Scientist: How does a small protein grip a surface that mixes aromatic rings, exposed loop backbone and positively charged side chains? That is the problem posed by this cytochrome c domain-containing protein from Arcobacteraceae.

The target sequence is: MKNYLIPIGLLVLGITIYSFDFNKDKVDGRWYSKEQVSLGKEVFLKNCASCHGEKAEKTVEWRKTLADGSYPPPPLNDKAHAWHHPKWQLMQIIDNGGAAYGGKMPGFKDTLTNTEKEATIAYFQTFWGDEFYNLWKDKRKGLEDKK

The starting minibinder, 69 residues long, is: QPVSPEEVYELMESLSEEKLKELAKKMAKDNPKALAAVEKAKNSYDYFYLIEQMGDDDEDIYEELKKLQ

This is the structural model for those sequences.
Amino acid sequence: MKNYLIPIGLLVLGITIYSFDFNKDKVDGRWYSKEQVSLGKEVFLKNCASCHGEKAEKTVEWRKTLADGSYPPPPLNDKAHAWHHPKWQLMQIIDNGGAAYGGKMPGFKDTLTNTEKEATIAYFQTFWGDEFYNLWKDKRKGLEDKK
Amino acid sequence: QPVSPEEVYELMESLSEEKLKELAKKMAKDNPKALAAVEKAKNSYDYFYLIEQMGDDDEDIYEELKKLQ
Repeated sequence: MKNYLIPIGLLVLGITIYSFDFNKDKVDGRWYSKEQVSLGKEVFLKNCASCHGEKAEKTVEWRKTLADGSYPPPPLNDKAHAWHHPKWQLMQIIDNGGAAYGGKMPGFKDTLTNTEKEATIAYFQTFWGDEFYNLWKDKRKGLEDKK
Repeated sequence: QPVSPEEVYELMESLSEEKLKELAKKMAKDNPKALAAVEKAKNSYDYFYLIEQMGDDDEDIYEELKKLQ
């Protein structure tokens, strides 16, 4: 009769260790995770796809001005010049919109968080083949901070 | 041999911001919205964007940049 002590400390330690591994999976050795792509798809379809297309493919004639002299939304896939710009510049364009470049894209600085904006970049970069992704990363300083 | 996008960008990075602005103004001269965008540009990266937007292709851009070296 009496006094069975259970080592509670082992149970607590096991639970704590298990919970940390799910948020660090990188997609195909790229900077972004599966979680960022999933969030980015949701945000992109809601806020970007009406102009840029659901697969970031609009507008193919991106160098041709519209009737009012403005530039159309460029493709955000690897068929135009999105892969020429480092991530910090892509973030800045999303923040400020396209007016600085003769376009009509609205700015998202006050309507999307930095996490959401970064996730949209992750999503449209899924349409970049590895050759263009690696040129972006290595030759265009894609992941380097602004100087 | 076709000019690579890397060659175009490296040449742009080697040029002064003032030379890039000069080229961007020349390319924008007949489009008031493009010219207004060039006048509002704040740094070399803005001029990089505008030059690539306004150019016909990478070889034409490269030839214009070489004139500024």

Colleague: All the structures and outcomes here are computed, and none has been checked by experiment. Each design is compared with its parent, the best design up to that point.

Scientist: Suppose Asn31→Thr and Ala34→Val go into the binder. What happens to binding?

Colleague: It is predicted to weaken greatly. In a binder loop, Asn31 hydrogen-bonds to the backbone of target Gly69, which threonine only grazes. Val34, in helix 3, fits more closely against target Tyr71 than alanine does. The lost bond may be the cost, but this pair cannot separate the effects.

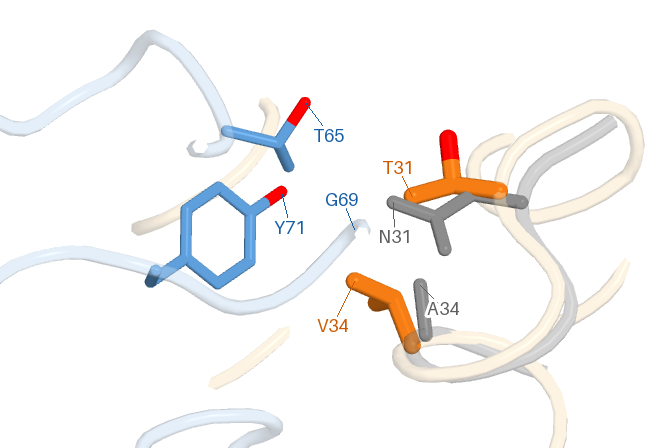
Asn31→Thr and Ala34→Val, with old side chains gray, new ones orange, and target Thr65, Gly69 and Tyr71 blue. Only one of the repeated predictions is pictured each time, with dashes for its possible hydrogen bonds; a bond that most other predictions lack is treated as absent in the text.

Scientist: Are Tyr45→Phe and Gln53→Arg likely to hurt the interaction?

Colleague: Yes, badly, in the prediction. Both sit in helix 4. Phe45 rests against target Gln89, without tyrosine's backbone hydrogen bond to it or its contact with target Trp88. Arg53 stays against target Tyr71, but bonds to the target backbone at Pro72 instead of Trp62. Either change could be responsible.

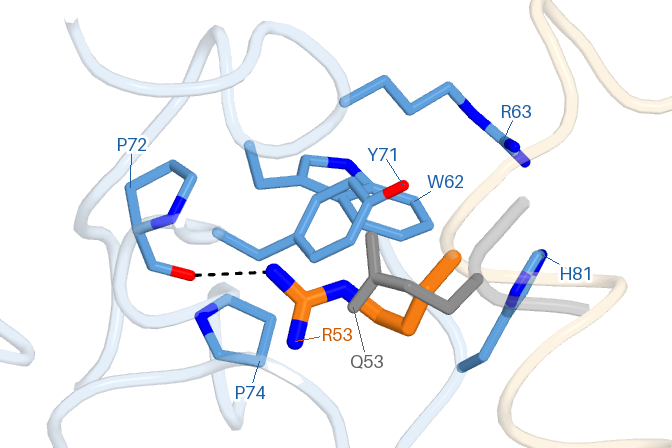
Gln53→Arg beside target Trp62, Tyr71 and Pro72.

Scientist: Can a design with Glu52→Leu and Asp56→Thr out-bind the parent?

Colleague: No, it is predicted to fall short. Glu52, in helix 4, makes a salt bridge with target Arg140 and a hydrogen bond with target His84. Leucine nestles against the target's His81 and His84, but its hydrocarbon side chain can form neither bond. Binder loop position 56 only skims target Arg63 either way, so I suspect position 52.

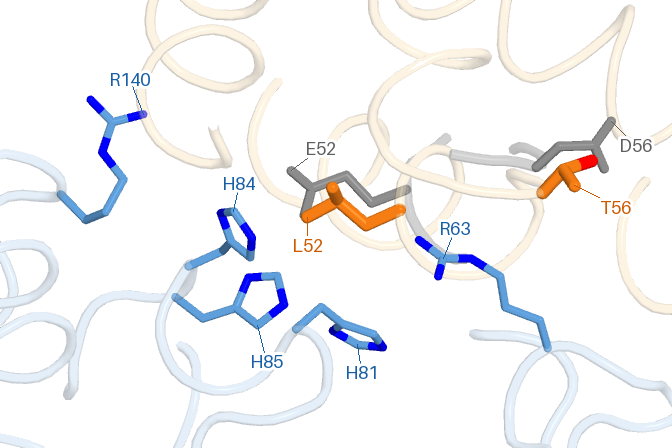
Glu52→Leu and Asp56→Thr among target Arg63, His81, His84 and Arg140.

Scientist: Give a verdict on Glu52→Asn: tighter, looser or the same?

Colleague: Much looser, as modelled. Asparagine hydrogen-bonds to target His81, but it is shorter than glutamate and neutral, and the links to target His84 and Arg140 disappear. Polarity alone seems insufficient here.

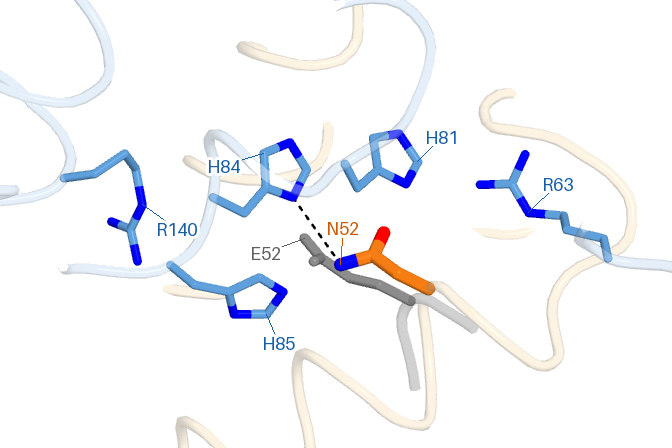
Glu52→Asn with target His81, His84 and Arg140.

Scientist: What would happen with Tyr9→Arg and Tyr45→Arg?

Colleague: Predicted binding drops sharply. In the parent, Tyr9 of helix 1 lies against target Arg140, and Tyr45 against target Trp88. The new design cannot be placed reliably, so its contacts are unknown. Replacing rings with positive charges near a basic surface is a plausible problem.

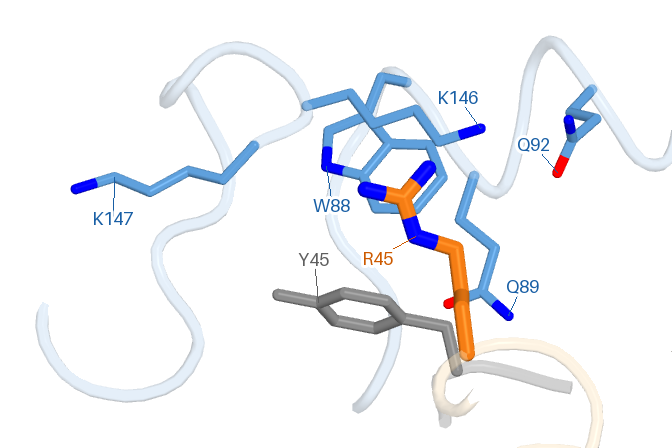
Tyr45→Arg laid onto the parent's pose, near target Trp88, Gln89 and Lys146.

Scientist: Is Ile61→Lys likely to do harm?

Colleague: Yes, it is expected to weaken binding. Ile61, in helix 5, hardly reaches target Arg63. Lysine brings a positive charge close to that arginine, which suggests that repulsion matters even at the edge of the interface.

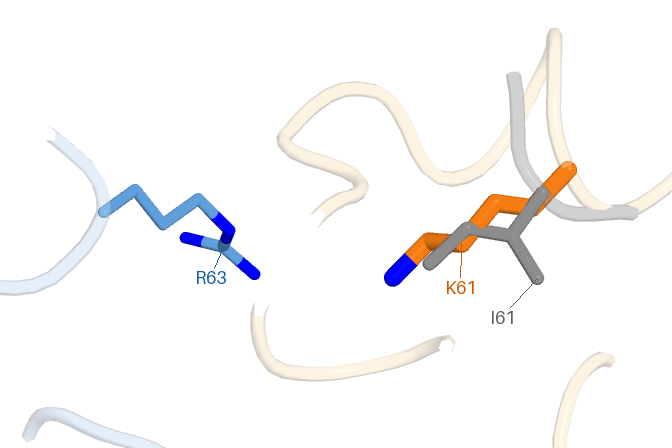
Ile61→Lys beside target Arg63.

Scientist: Can Pro5→Ser with Tyr9→Phe beat the parent?

Colleague: Yes, by a wide predicted margin, and this becomes the parent. In helix 1, Pro5 touches target Trp83 and bonds through its backbone to target Arg140. Serine, which offers a hydroxyl, also hydrogen-bonds to Arg140. Phe9 keeps the ring against that arginine and also meets target Lys141, whose long hydrocarbon stem can suit an aromatic face. Farther off, binder Ala37 and Lys40 gain contacts in the target's Ala99–Ala100 loop. Neither change can take the credit alone.

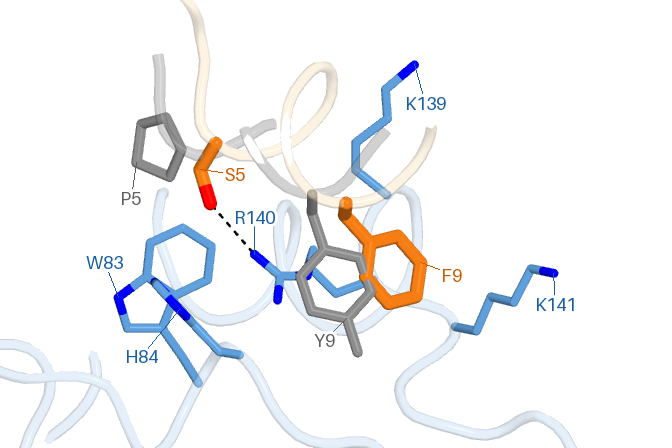
Pro5→Ser and Tyr9→Phe with target Trp83, Arg140 and Lys141.

Scientist: Tighter, looser or the same for Glu52→Ser?

Colleague: Far looser, by prediction. Little serine touches target His81 but loses the bonds to target His84 and Arg140. Binder Glu13 pairs with Arg140 instead, while binder Ser5 loses its bond there. The substitute salt bridge apparently does not compensate.

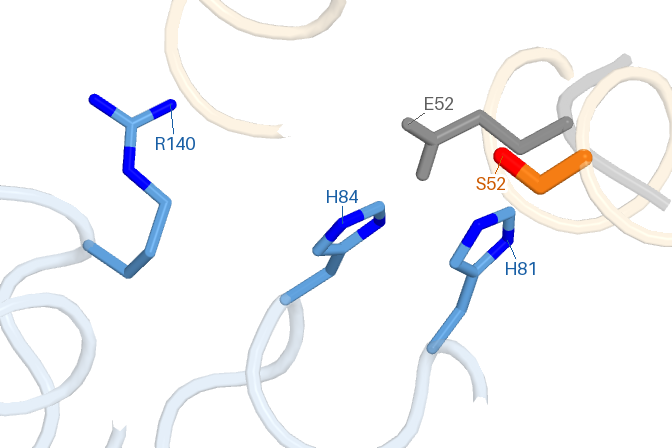
Glu52→Ser with target His81, His84 and Arg140.

Scientist: Suppose Ala34→Met accompanies Glu52→Ser. What then?

Colleague: Computed binding is much weaker than the parent's. Met34 reaches target Tyr71 and Gly102, but the binder shifts, leaving Ser52 with only glancing contacts. Since the serine is damaging alone, we learn only that methionine does not rescue it.

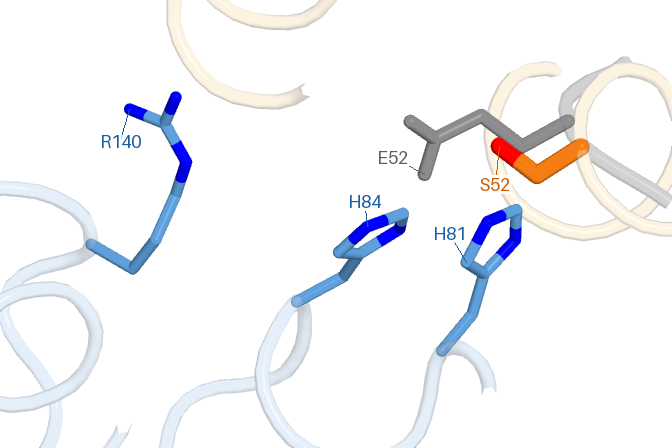
Glu52→Ser in the paired design, near target His81, His84 and Arg140.

Scientist: Would Lys33→Arg with Asp56→Ala hurt the interaction?

Colleague: Yes, a large loss is predicted. Lys33, in helix 3, lies along target Asp68, Gly69 and Ser70, while binder Asp56 just brushes target Arg63. No dependable arrangement emerges after the changes, so the contacts do not explain the loss.

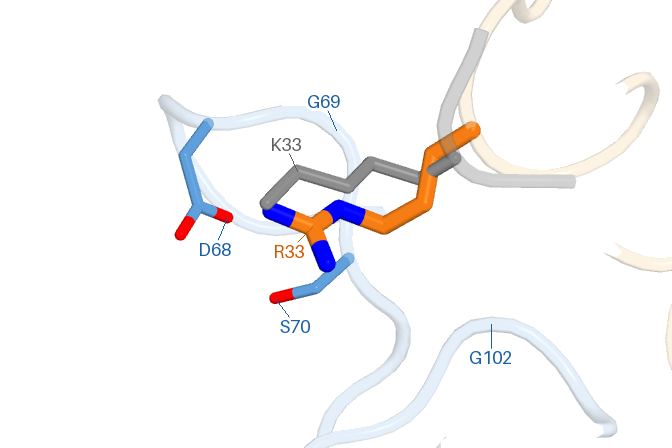
Lys33→Arg beside target Asp68, Gly69 and Ser70.

Scientist: Can Tyr49→Leu with Leu50→Phe out-bind the parent?

Colleague: No, it falls far short in the prediction. In helix 4, Tyr49 fits among target His85, Ile93 and Tyr101, and Leu50 also leans on Tyr101. The new design has no trustworthy placement. Both replacements are hydrophobic, so shape or the lost hydroxyl may matter.

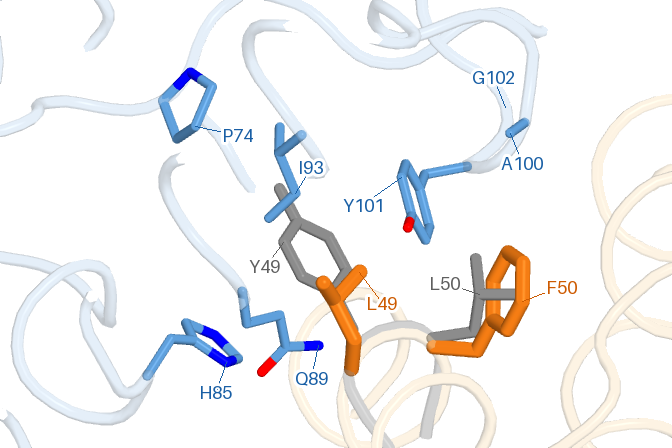
Tyr49→Leu and Leu50→Phe among target His85, Ile93 and Tyr101.

Scientist: What is the verdict on Lys40→Ser with Leu50→Ser?

Colleague: Much looser, as computed. Lys40, in helix 3, lies against target Ala99 and Ala100, whereas Ser40 makes no lasting contact. Ser50 barely reaches target Tyr101. Both changes remove nonpolar surface, probably leaving this target loop poorly covered.

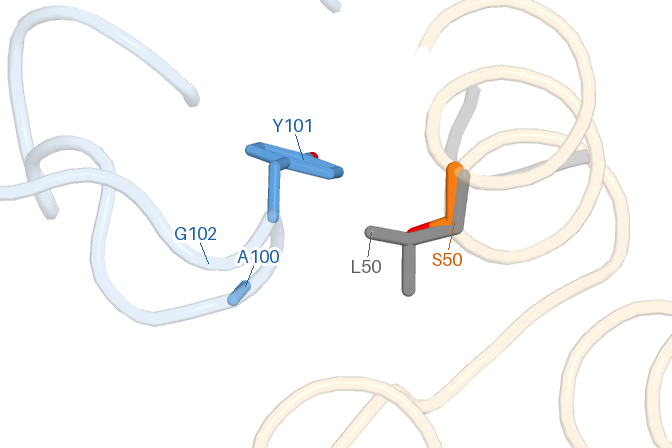
Leu50→Ser beside target Ala100, Tyr101 and Gly102.

Scientist: Suppose the changes are Glu13→Trp and Leu50→Glu. How does binding respond?

Colleague: It is expected to weaken greatly. Glu13, in helix 1, forms a salt bridge with target Lys141 that tryptophan cannot make, and Glu50 would put a charge where leucine meets target Tyr101. Either could hurt, but there is no reliable structure to check against.

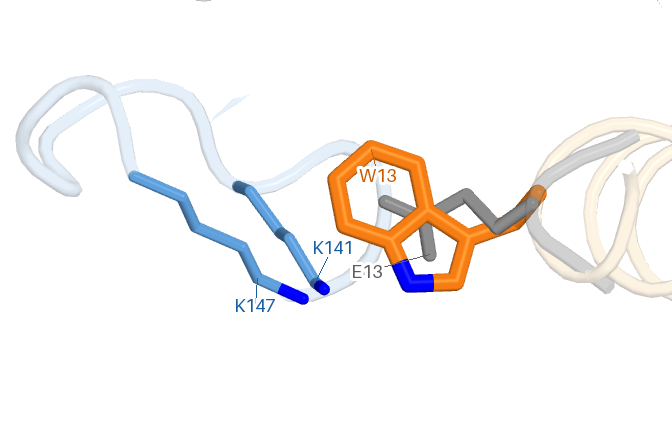
Glu13→Trp laid onto the parent's pose, near target Lys141 and Lys147.

Scientist: Is Gln53→Arg alone likely to hurt?

Colleague: Yes, severely, according to the prediction. Like glutamine, arginine touches target Trp62 and Tyr71 and bonds to the Trp62 backbone. It even adds a bond to the backbone of target Pro72, but binder Glu52 loses its backbone bond to target Arg63. Extra bulk or positive charge may be the trouble, though the contacts hardly explain so large a loss.

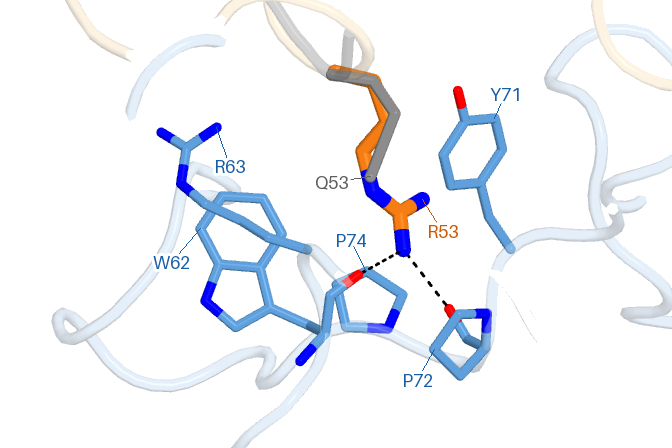
Gln53→Arg with target Trp62, Arg63, Tyr71 and Pro72.

Scientist: Can Glu6→Lys beat the parent?

Colleague: No, its modelled binding is far weaker. Glu6, in helix 1, forms a salt bridge with target Lys139. Lysine still touches that residue, but presumably turns attraction into repulsion. Binder Ala37 and Lys40 also lose their contacts with the target's Ala99–Ala100 loop.

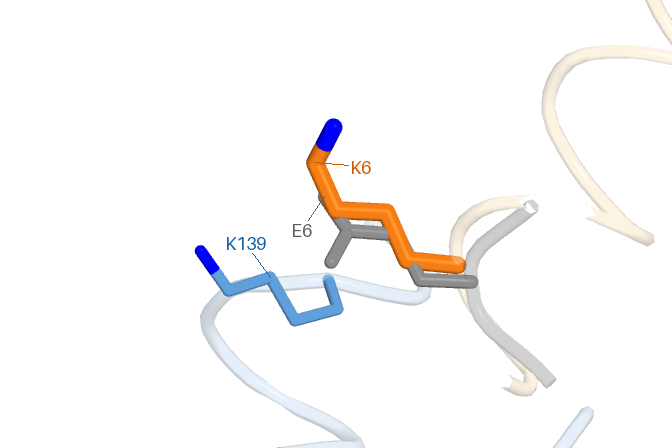
Glu6→Lys beside target Lys139.

Scientist: Give a verdict on Ala34→Val alone: tighter, looser or the same?

Colleague: Tighter, in the prediction, and the change is kept. Alanine scarcely reaches target Tyr71, while branched valine settles against it, probably filling a gap. Binder Asn31 gains contact with target Gly69, and binder Asp46 gains a hydrogen bond to target Gln92. This points to Asn31→Thr as the trouble in the earlier pairing, although the parent differs.

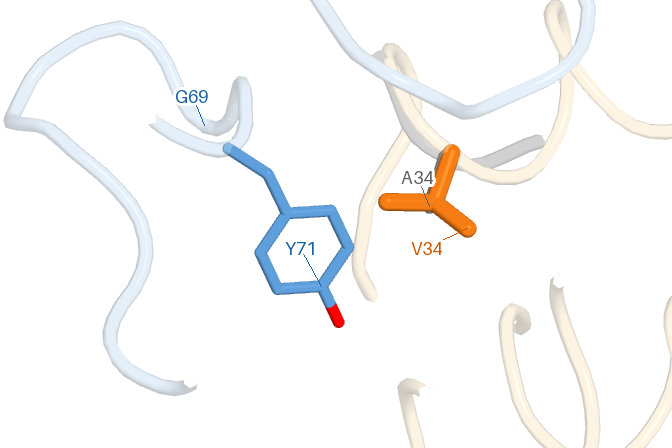
Ala34→Val with target Gly69 and Tyr71.

Scientist: Which design is best overall?

Colleague: The one carrying Pro5→Ser, Tyr9→Phe and Ala34→Val. It is predicted to bind far better than the start, with a confidently modelled interface.

Its sequence is: QPVSSEEVFELMESLSEEKLKELAKKMAKDNPKVLAAVEKAKNSYDYFYLIEQMGDDDEDIYEELKKLQ

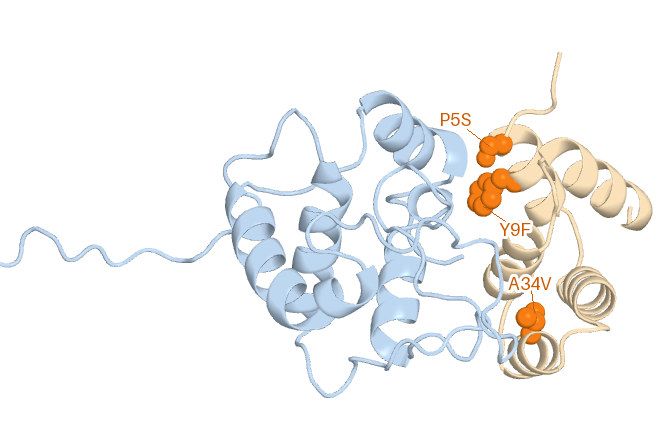
The whole final complex, with the target pale blue, the binder pale orange, and side chains that differ from the start as orange spheres.

Scientist: So what does this target want from a binder?

Colleague: The predictions favor acids facing its basic residues: binder Glu6 at target Lys139, Glu13 at target Lys141 and Lys147, and, best supported, Glu52 at target Arg140 and His84. They also favor fitted nonpolar contacts, with binder Val34 on target Tyr71, Tyr45 on target Trp88, and Tyr49 and Leu50 around target Tyr101. The binder's Ser5 and Phe9 are favored as a pair, Lys40 supplies a long side chain over the target's alanines, and the amides Asn31 and Gln53 bond to exposed target backbone. The evidence for binder positions 13, 31, 40, 45, 49 and 50 is less direct, because they change only in pairs.

The predictions argue against positive charge at binder positions 6, 53 and 61, against neutral replacements for Glu52 and, more tentatively, against shrinking the side chains that cover the target's Ala99–Tyr101 loop.